A tryptophan on one strand of the target offers a binder a broad, flat ring to lean on, with hydrophobic side chains nearby and charged ones around them. The target is an FHA domain-containing protein from Agromyces, possibly just one domain of it, and the binder is a nanobody.

Target sequence: MPAPPIRPHGPRTAWRLRSDGGHDVTVRGRVVVGRDPRATDAAAGAEPVAIDDAARSLSKTHALLEVVDDRLLATDLASTNGVRIWPEGEDAVELEPGRPTSVPEGAVLLLGDVAFLVNRAPDATV

Starting nanobody: QVQLQESGGGLVQAGGSLRLSCAVSGSNSIIYSMDWYRQAPGKQRELVASLILAFITDYADSVKGRFTITRDNAKNTVYLQMNSLKPEDTAVYYCHALMLDLSSGNKPQDYWGQGTQVTVSS

Modelled complex:
Amino acid sequence: MPAPPIRPHGPRTAWRLRSDGGHDVTVRGRVVVGRDPRATDAAAGAEPVAIDDAARSLSKTHALLEVVDDRLLATDLASTNGVRIWPEGEDAVELEPGRPTSVPEGAVLLLGDVAFLVNRAPDATV
Amino acid sequence: QVQLQESGGGLVQAGGSLRLSCAVSGSNSIIYSMDWYRQAPGKQRELVASLILAFITDYADSVKGRFTITRDNAKNTVYLQMNSLKPEDTAVYYCHALMLDLSSGNKPQDYWGQGTQVTVSS
């Protein structure tokens, strides 16, 4: 029996993280963020995205961001200052290091003291 | 101790302009939003403009195109530039901030200024 054709890989739902400092990070697959991130160990295969943070509240390799089933997951990679998710209208939650946690649309993702507004970016391409 | 201090209110002729300022002091917190509200006599307080995470702006329909919220990059001060003022803009204007103090927990806190009167004459 012939295998079904592989679906073309067009643009998929992406997630966008924006900050006051002009950082604008798009996540389609796996991204590792920090001051000088390395895509090793738990972040193997992730795209490194460096964040310029003069206050040095970010660890070099701080967090893994990944899109799974159109959800954005954040994992604290044992950062010094932690990762928090602050959903709109709710209390913040500090993540347990190493545990992937879903980030709802409209939440603020805190990587140490650096705040990102998190939204879906429909059909974001190139 | 977080404090919000408004300034810049006053009396202005219709069609004129005013710029309100709100200075935030005593904060070492993550600011979710800095907002302007207003309350006219006999009416409920209403949101006028929001500055979310210092870069996302939102406005009430009644002020879009006439009012602009901005901030000073070097300071914890937000501004409301009010142009083409109308008598129906007459109100007490309040600064508001929603903040999270990472050192004392995960519960956000609301802070309000004392208000500044804006009066627009015909």

Residues are numbered sequentially along each chain, without an antibody numbering scheme. All structures and effects on binding come from computer predictions, and none has been measured.

That tryptophan is the target's Trp86. At the start, the binder's Tyr32 in CDR1 and Leu100 and Pro108 in CDR3 rest against it. CDR2 lies over the target's Arg18 to Asp20, Val108 and Leu117, and the framework's Arg71 forms a salt bridge with Asp20. Each design is made from the best design so far and compared with it.

## Design 1: position 32

Isoleucine in place of Tyr32, in CDR1, is predicted to diminish binding sharply. The tyrosine packs against the target's Trp86 and Val108; with isoleucine, the nanobody cannot be placed reliably. A shorter, branched side chain may fill that space poorly.

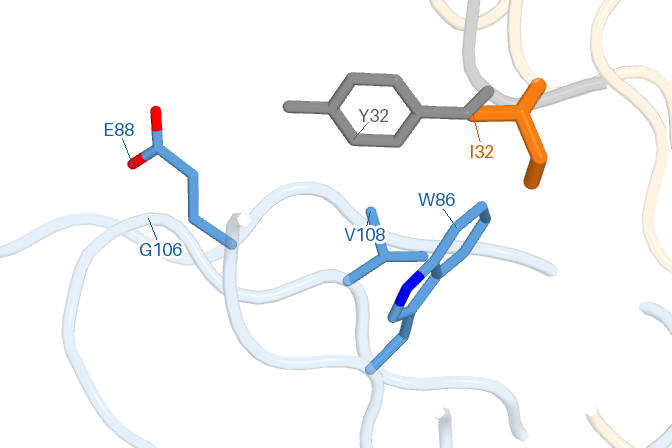
Isoleucine (orange) in place of Tyr32 (gray), with the target's Trp86, Glu88 and Val108 in blue. The close-ups each come from a single predicted structure, whose polar contacts are dashed; the description keeps to bonds found in a majority of the models.

## Design 2: positions 32, 102 and 106

Tryptophan in place of Tyr32, with tyrosine in place of Leu102 and valine in place of Asn106 in CDR3, is predicted to bind far worse. The tryptophan keeps the target's Trp86 and Val108 and adds Pro87 and Glu88. However, the binder's Tyr102 loses the leucine's packing on Arg84 and Asp113, and valine cannot make the asparagine's hydrogen bond to Arg84. No single swap can be blamed.

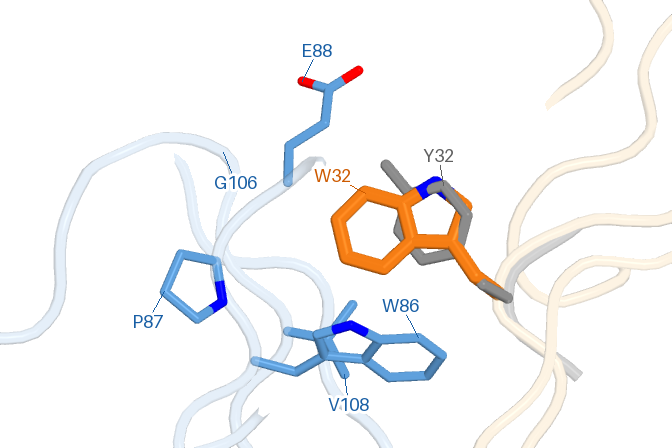
Tryptophan in place of Tyr32, beside the target's Trp86, Pro87, Glu88 and Val108.

## Design 3: position 102

Serine in place of Leu102 is predicted to be beneficial. The leucine lies against the target's Arg84 and Asp113, whereas serine finds no lasting partner, and the binder's Ile30 also leaves Asp113. These losses do not explain the gain. Ser102 is carried forward.

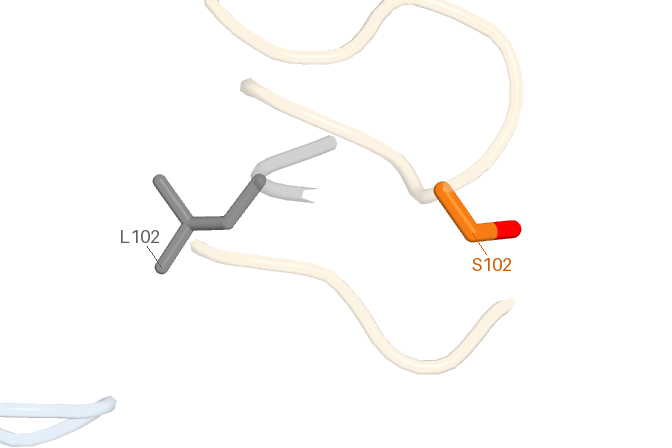
Serine in place of Leu102, with the old binder overlaid on the new pose and no target residue close enough to draw.

## Design 4: position 32

Glutamate in place of Tyr32 is expected to hurt badly. The ring's packing on the target's Trp86 and Val108 gives way to an uncertain pose. A negative charge plausibly suits neither that hydrophobic surface nor the target's nearby Glu88.

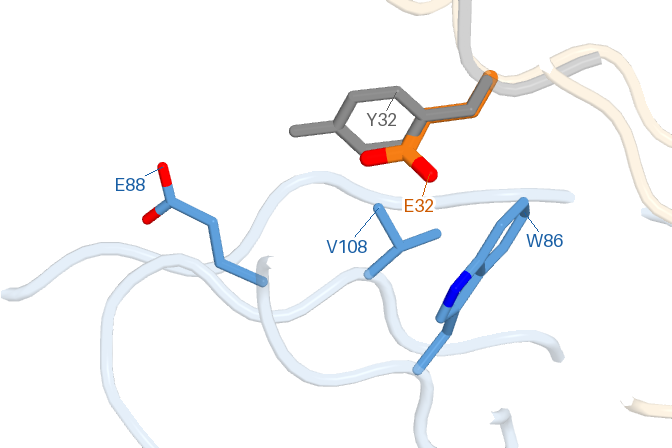
Glutamate in place of Tyr32, near the target's Trp86, Glu88 and Val108.

## Design 5: position 32

With valine in place of Tyr32, the nanobody is predicted to bind much worse. No dependable pose emerges. Like isoleucine, valine probably lacks the reach to cover the target's Trp86 and Val108 as tyrosine does.

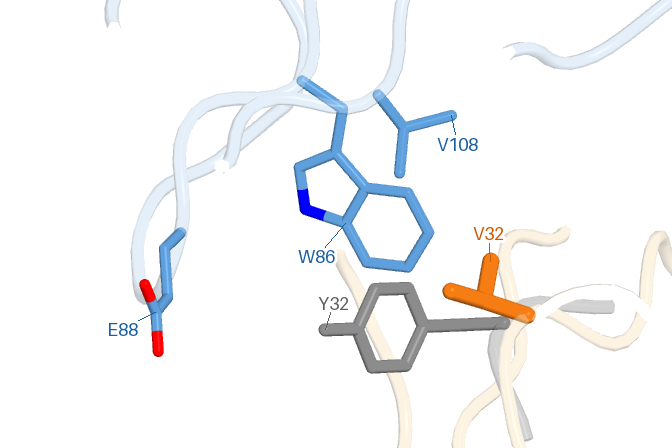
Valine in place of Tyr32, with the target's Trp86, Glu88 and Val108.

## Design 6: positions 30, 55 and 105

Leucine in place of Ile30 (CDR1), tyrosine in place of Phe55 (CDR2) and arginine in place of Gly105 (CDR3) are together predicted to be strongly deleterious. The leucine adds the target's Trp86 and Ala115 to its contact with Leu110. The arginine forms a salt bridge with the target's Glu94 and hydrogen bonds to Asn81 and Arg84, but brings its positive charge close to Arg84's.

Meanwhile, the tyrosine only grazes the target's Ser19, where phenylalanine covers Arg18 to Asp20, and the binder's Arg71 loses its salt bridge. That loosening may outweigh the new contacts, though the swaps cannot be separated here.

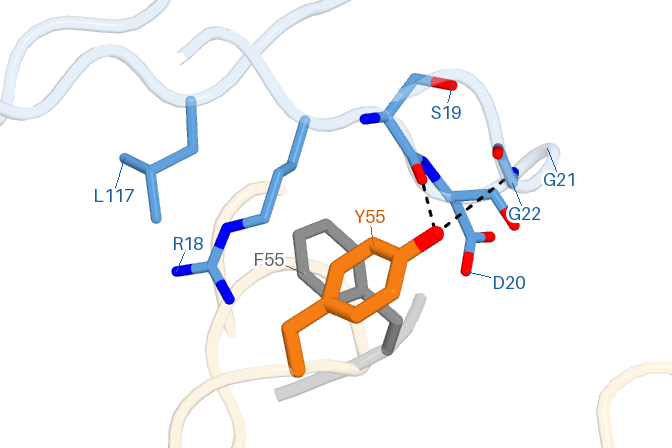
Tyrosine in place of Phe55, by the target's Arg18, Ser19, Asp20 and Leu117.

## Design 7: position 106

Histidine in place of Asn106, in CDR3, is predicted to diminish binding greatly. The packing and backbone hydrogen bond with the target's Ala92 survive, but the hydrogen bond to Arg84 goes, as it does with valine. Asparagine's small amide seems well placed to accept that bond.

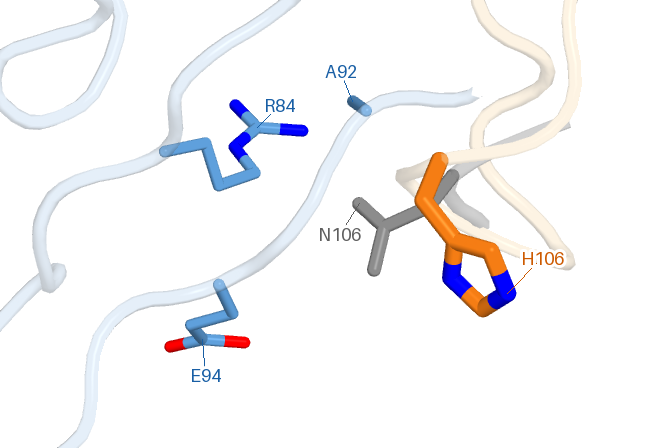
Histidine in place of Asn106, among the target's Arg84, Ala92 and Glu94.

## Design 8: position 100

Glutamate in place of Leu100, in CDR3, is predicted to bind far worse. The leucine rests on the target's Trp86, and the variant has no trustworthy pose. Pressing a charge against that ring, away from water, is likely to be costly.

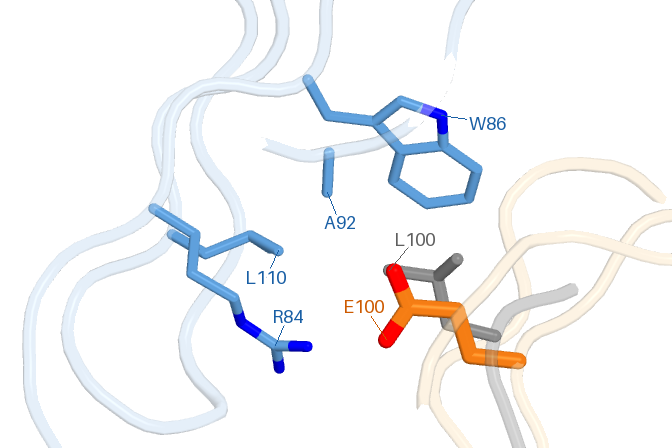
Glutamate in place of Leu100, overlaid on the earlier design's pose, with the target's Arg84, Trp86 and Leu110.

## Design 9: position 32

Arginine in place of Tyr32 is predicted to boost binding. It keeps the packing on the target's Trp86 and Val108, reaches Glu88, and hydrogen-bonds to the backbone of Trp86 and Gly106. The binder's Ile30 also regains Asp113. Arginine's long stem can lie along a hydrophobic surface while its positive tip donates hydrogen bonds, which probably suits this spot beside an acidic residue. Arg32 joins Ser102 in the best design so far.

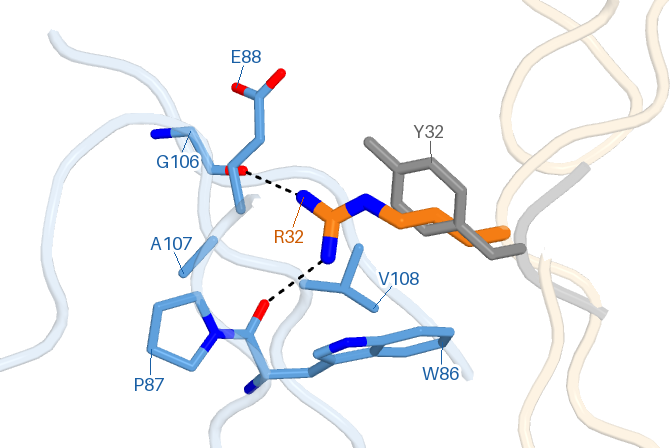
Arginine in place of Tyr32, with the target's Trp86, Glu88, Gly106 and Val108.

## Design 10: position 100

Alanine in place of Leu100 is expected to hurt severely. Once more, no reliable pose remains. Alanine adds no charge, so this result suggests that the leucine's bulk against the target's Trp86 matters in itself.

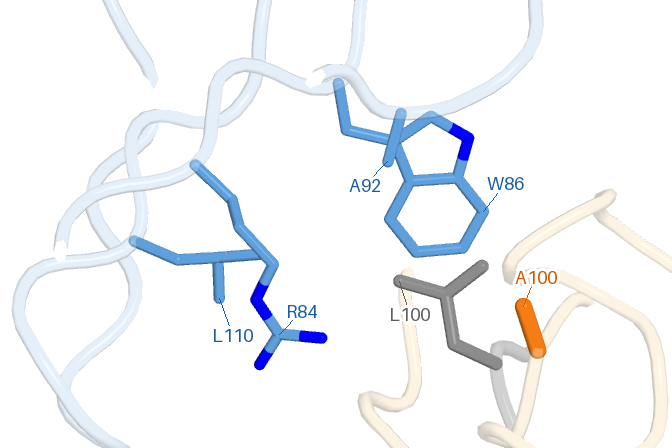
Alanine in place of Leu100, near the target's Arg84, Trp86 and Leu110.

## Design 11: position 99

Threonine in place of Met99, in CDR3, is predicted to be neutral. Either side chain only brushes the target's Trp86, which may be why the choice matters little. The binder's Leu98 gains contact with Trp86 while Ile30 loses Asp113. Met99 stays.

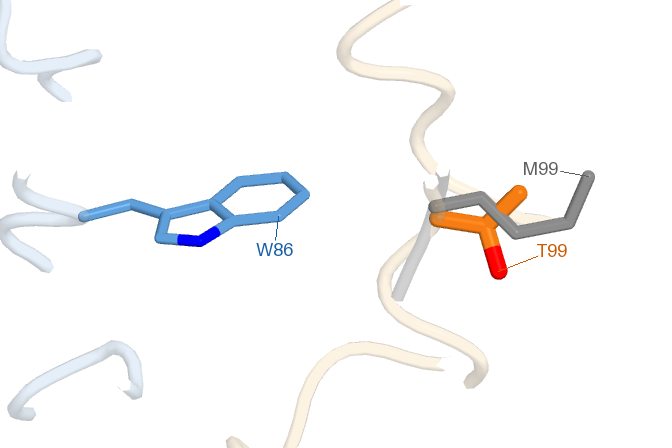
Threonine in place of Met99, with the target's Trp86.

## Design 12: position 30

Histidine in place of Ile30, in CDR1, is predicted to be deleterious. It keeps the isoleucine's contact with the target's Asp113, and adds packing on Leu110 and a hydrogen bond to Arg84. More contacts need not mean a better interface; perhaps the polar ring pays too much for leaving water.

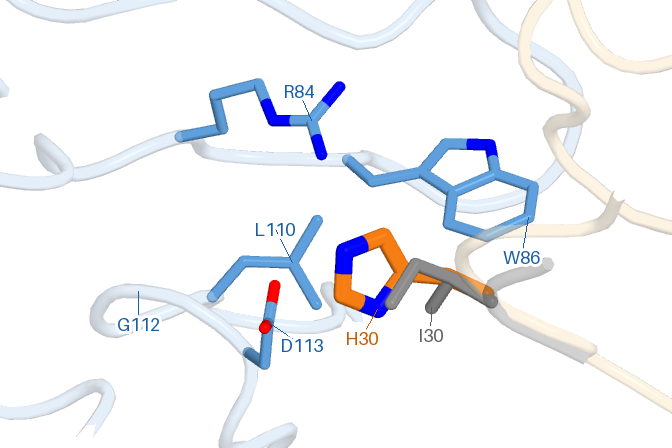
Histidine in place of Ile30, among the target's Arg84, Leu110 and Asp113.

## Design 13: positions 54, 56 and 102

Glycine in place of Ala54 and glutamine in place of Ile56, both in CDR2, along with leucine in place of Ser102, are expected to help. The isoleucine by now hardly reaches the target's Arg18 and Leu117, whereas glutamine hydrogen-bonds to the first and packs on the second. Glycine gives up most of the alanine's contact with Asp20.

The binder's restored Leu102 packs on the target's Arg84 and Asp113, and its backbone hydrogen-bonds to Arg84. The binder's Ile52 gains the target's Leu117, and Leu53 gains Ala115 and Phe116, suggesting that CDR2 sits more snugly. All three swaps are kept, and the credit belongs to the set.

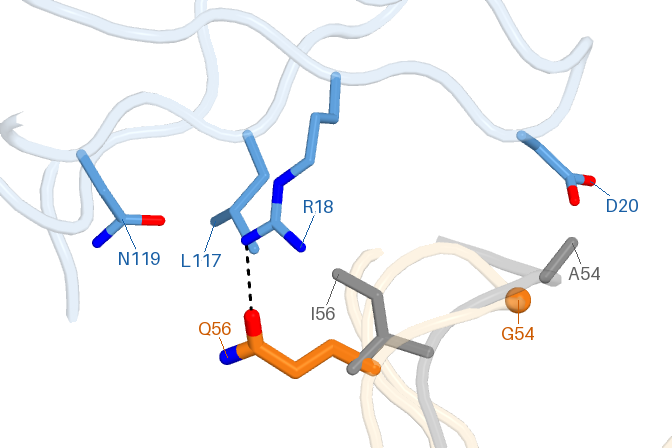
Glutamine in place of Ile56 and glycine in place of Ala54, with the target's Arg18, Asp20 and Leu117.

## Design 14: position 32

Isoleucine in place of Arg32 is predicted to bind much worse. It still packs on the target's Trp86 and Val108, but loses Glu88 and the hydrogen bond to Gly106's backbone. The binder's Ile30, Leu53 and Phe55 also shed contacts, although Leu100 gains the target's Leu110. Hydrophobic contact alone again appears insufficient here.

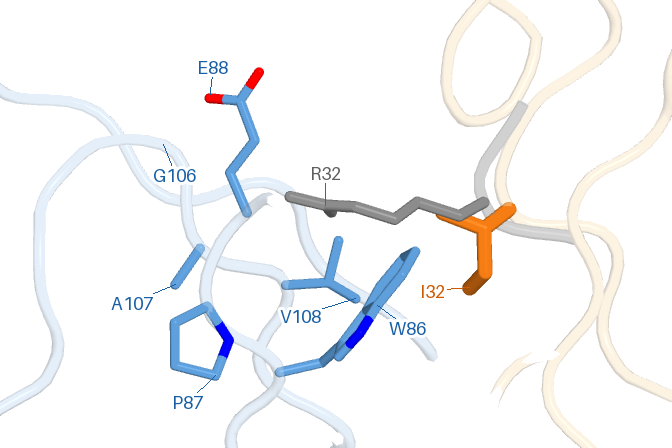
Isoleucine in place of Arg32, beside the target's Trp86, Glu88, Gly106 and Val108.

## Design 15: position 30

Leucine in place of Ile30 is predicted to leave binding about the same. It keeps the target's Leu110 and trades Asp113 for Trp86 and Ala115, apparently an even exchange. Ile30 remains. Since this swap is harmless here, it is a less likely culprit in design 6.

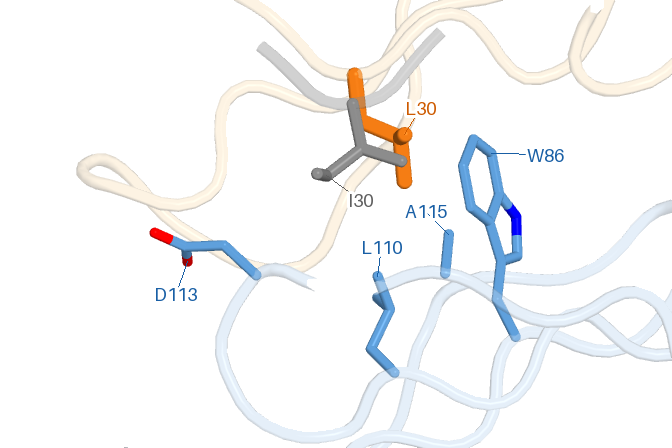
Leucine in place of Ile30, with the target's Trp86, Leu110, Asp113 and Ala115.

## Design 16: position 53

Lysine in place of Leu53, in CDR2, is predicted to diminish binding. It forms a salt bridge with the target's Asp20 and keeps Val108 and Leu117, but lets go of Ala115 and Phe116. The binder's Gln56 shifts its hydrogen bond from the target's Arg18 to Asn119, and Phe55 leaves Asp20. The new charge pair seems a poor return for the disturbed packing.

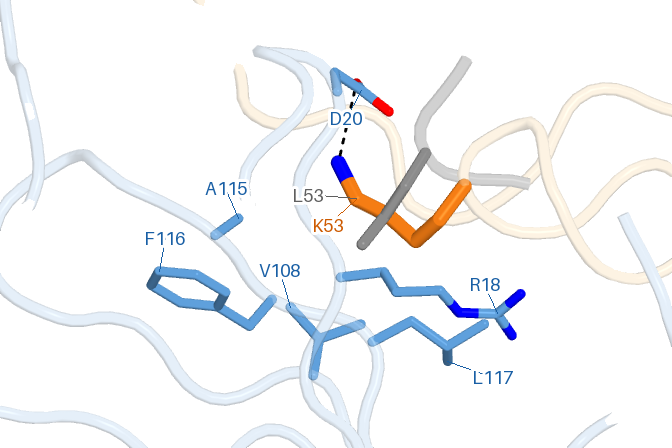
Lysine in place of Leu53, with the target's Asp20, Val108, Ala115, Phe116 and Leu117.

## Design 17: position 30

Valine in place of Ile30 is expected to make little difference. The smaller side chain stays on the target's Leu110 and drops Asp113, so that second contact looks dispensable. The swap is not adopted.

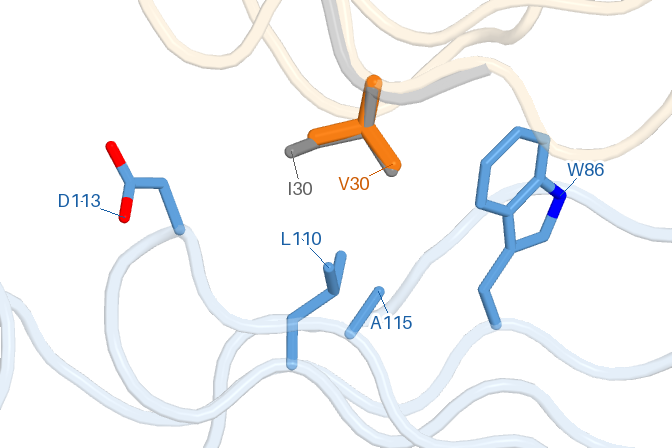
Valine in place of Ile30, near the target's Leu110 and Asp113.

## Design 18: positions 32, 53 and 99

Tyrosine in place of Arg32, arginine in place of Leu53 and phenylalanine in place of Met99 are jointly predicted to bind worse. The tyrosine matches the old arginine's contacts, including the hydrogen bond to the target's Gly106, and the phenylalanine, like methionine, only skims Trp86. The binder's Arg53 loses the target's Ala115 and Phe116, and Phe55 slips off Ser19 and Asp20. This echoes lysine at position 53, though no swap is isolated.

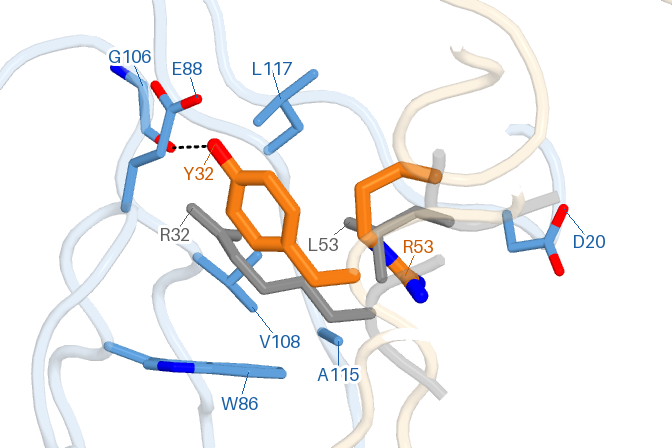
Tyrosine in place of Arg32 and arginine in place of Leu53, with the target's Trp86, Gly106, Val108 and Leu117.

## What the target asks of a binder

The best design overall is design 13, which has a confidently modelled interface and is predicted to bind far better than the start. It carries Arg32, Gly54 and Gln56, with position 102 back to leucine.

Final nanobody: QVQLQESGGGLVQAGGSLRLSCAVSGSNSIIRSMDWYRQAPGKQRELVASLILGFQTDYADSVKGRFTITRDNAKNTVYLQMNSLKPEDTAVYYCHALMLDLSSGNKPQDYWGQGTQVTVSS

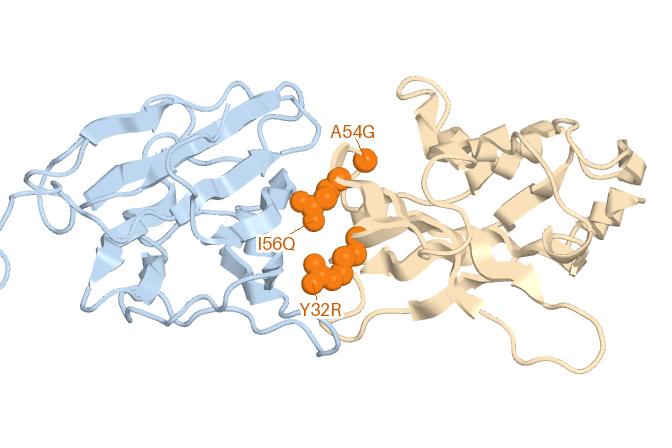
The final complex, with the target in pale blue, the binder in pale orange and the side chains that differ from the start as orange spheres.

The predictions favor a binder built around the target's Trp86. Binder position 32 needs reach and a polar tip, with arginine preferred and tyrosine workable, while position 100 needs hydrophobic bulk such as leucine. Asparagine at 106 suits the target's Arg84.

In CDR2, they favor leucine at 53 on the patch formed by the target's Val108 and Ala115 to Leu117. The best design also has Phe55 over the target's Arg18 to Asp20, supported by the binder's Arg71, and Gln56 bonded to Arg18, though none of these is tested alone. Position 30 accepts isoleucine, leucine or valine, position 99 tolerates threonine, and the preference at 102 may depend on the other swaps.

The changes to avoid, by these predictions, are isoleucine, valine or glutamate at 32, a small or acidic residue at 100, histidine at 30 or 106, and a positive charge at 53.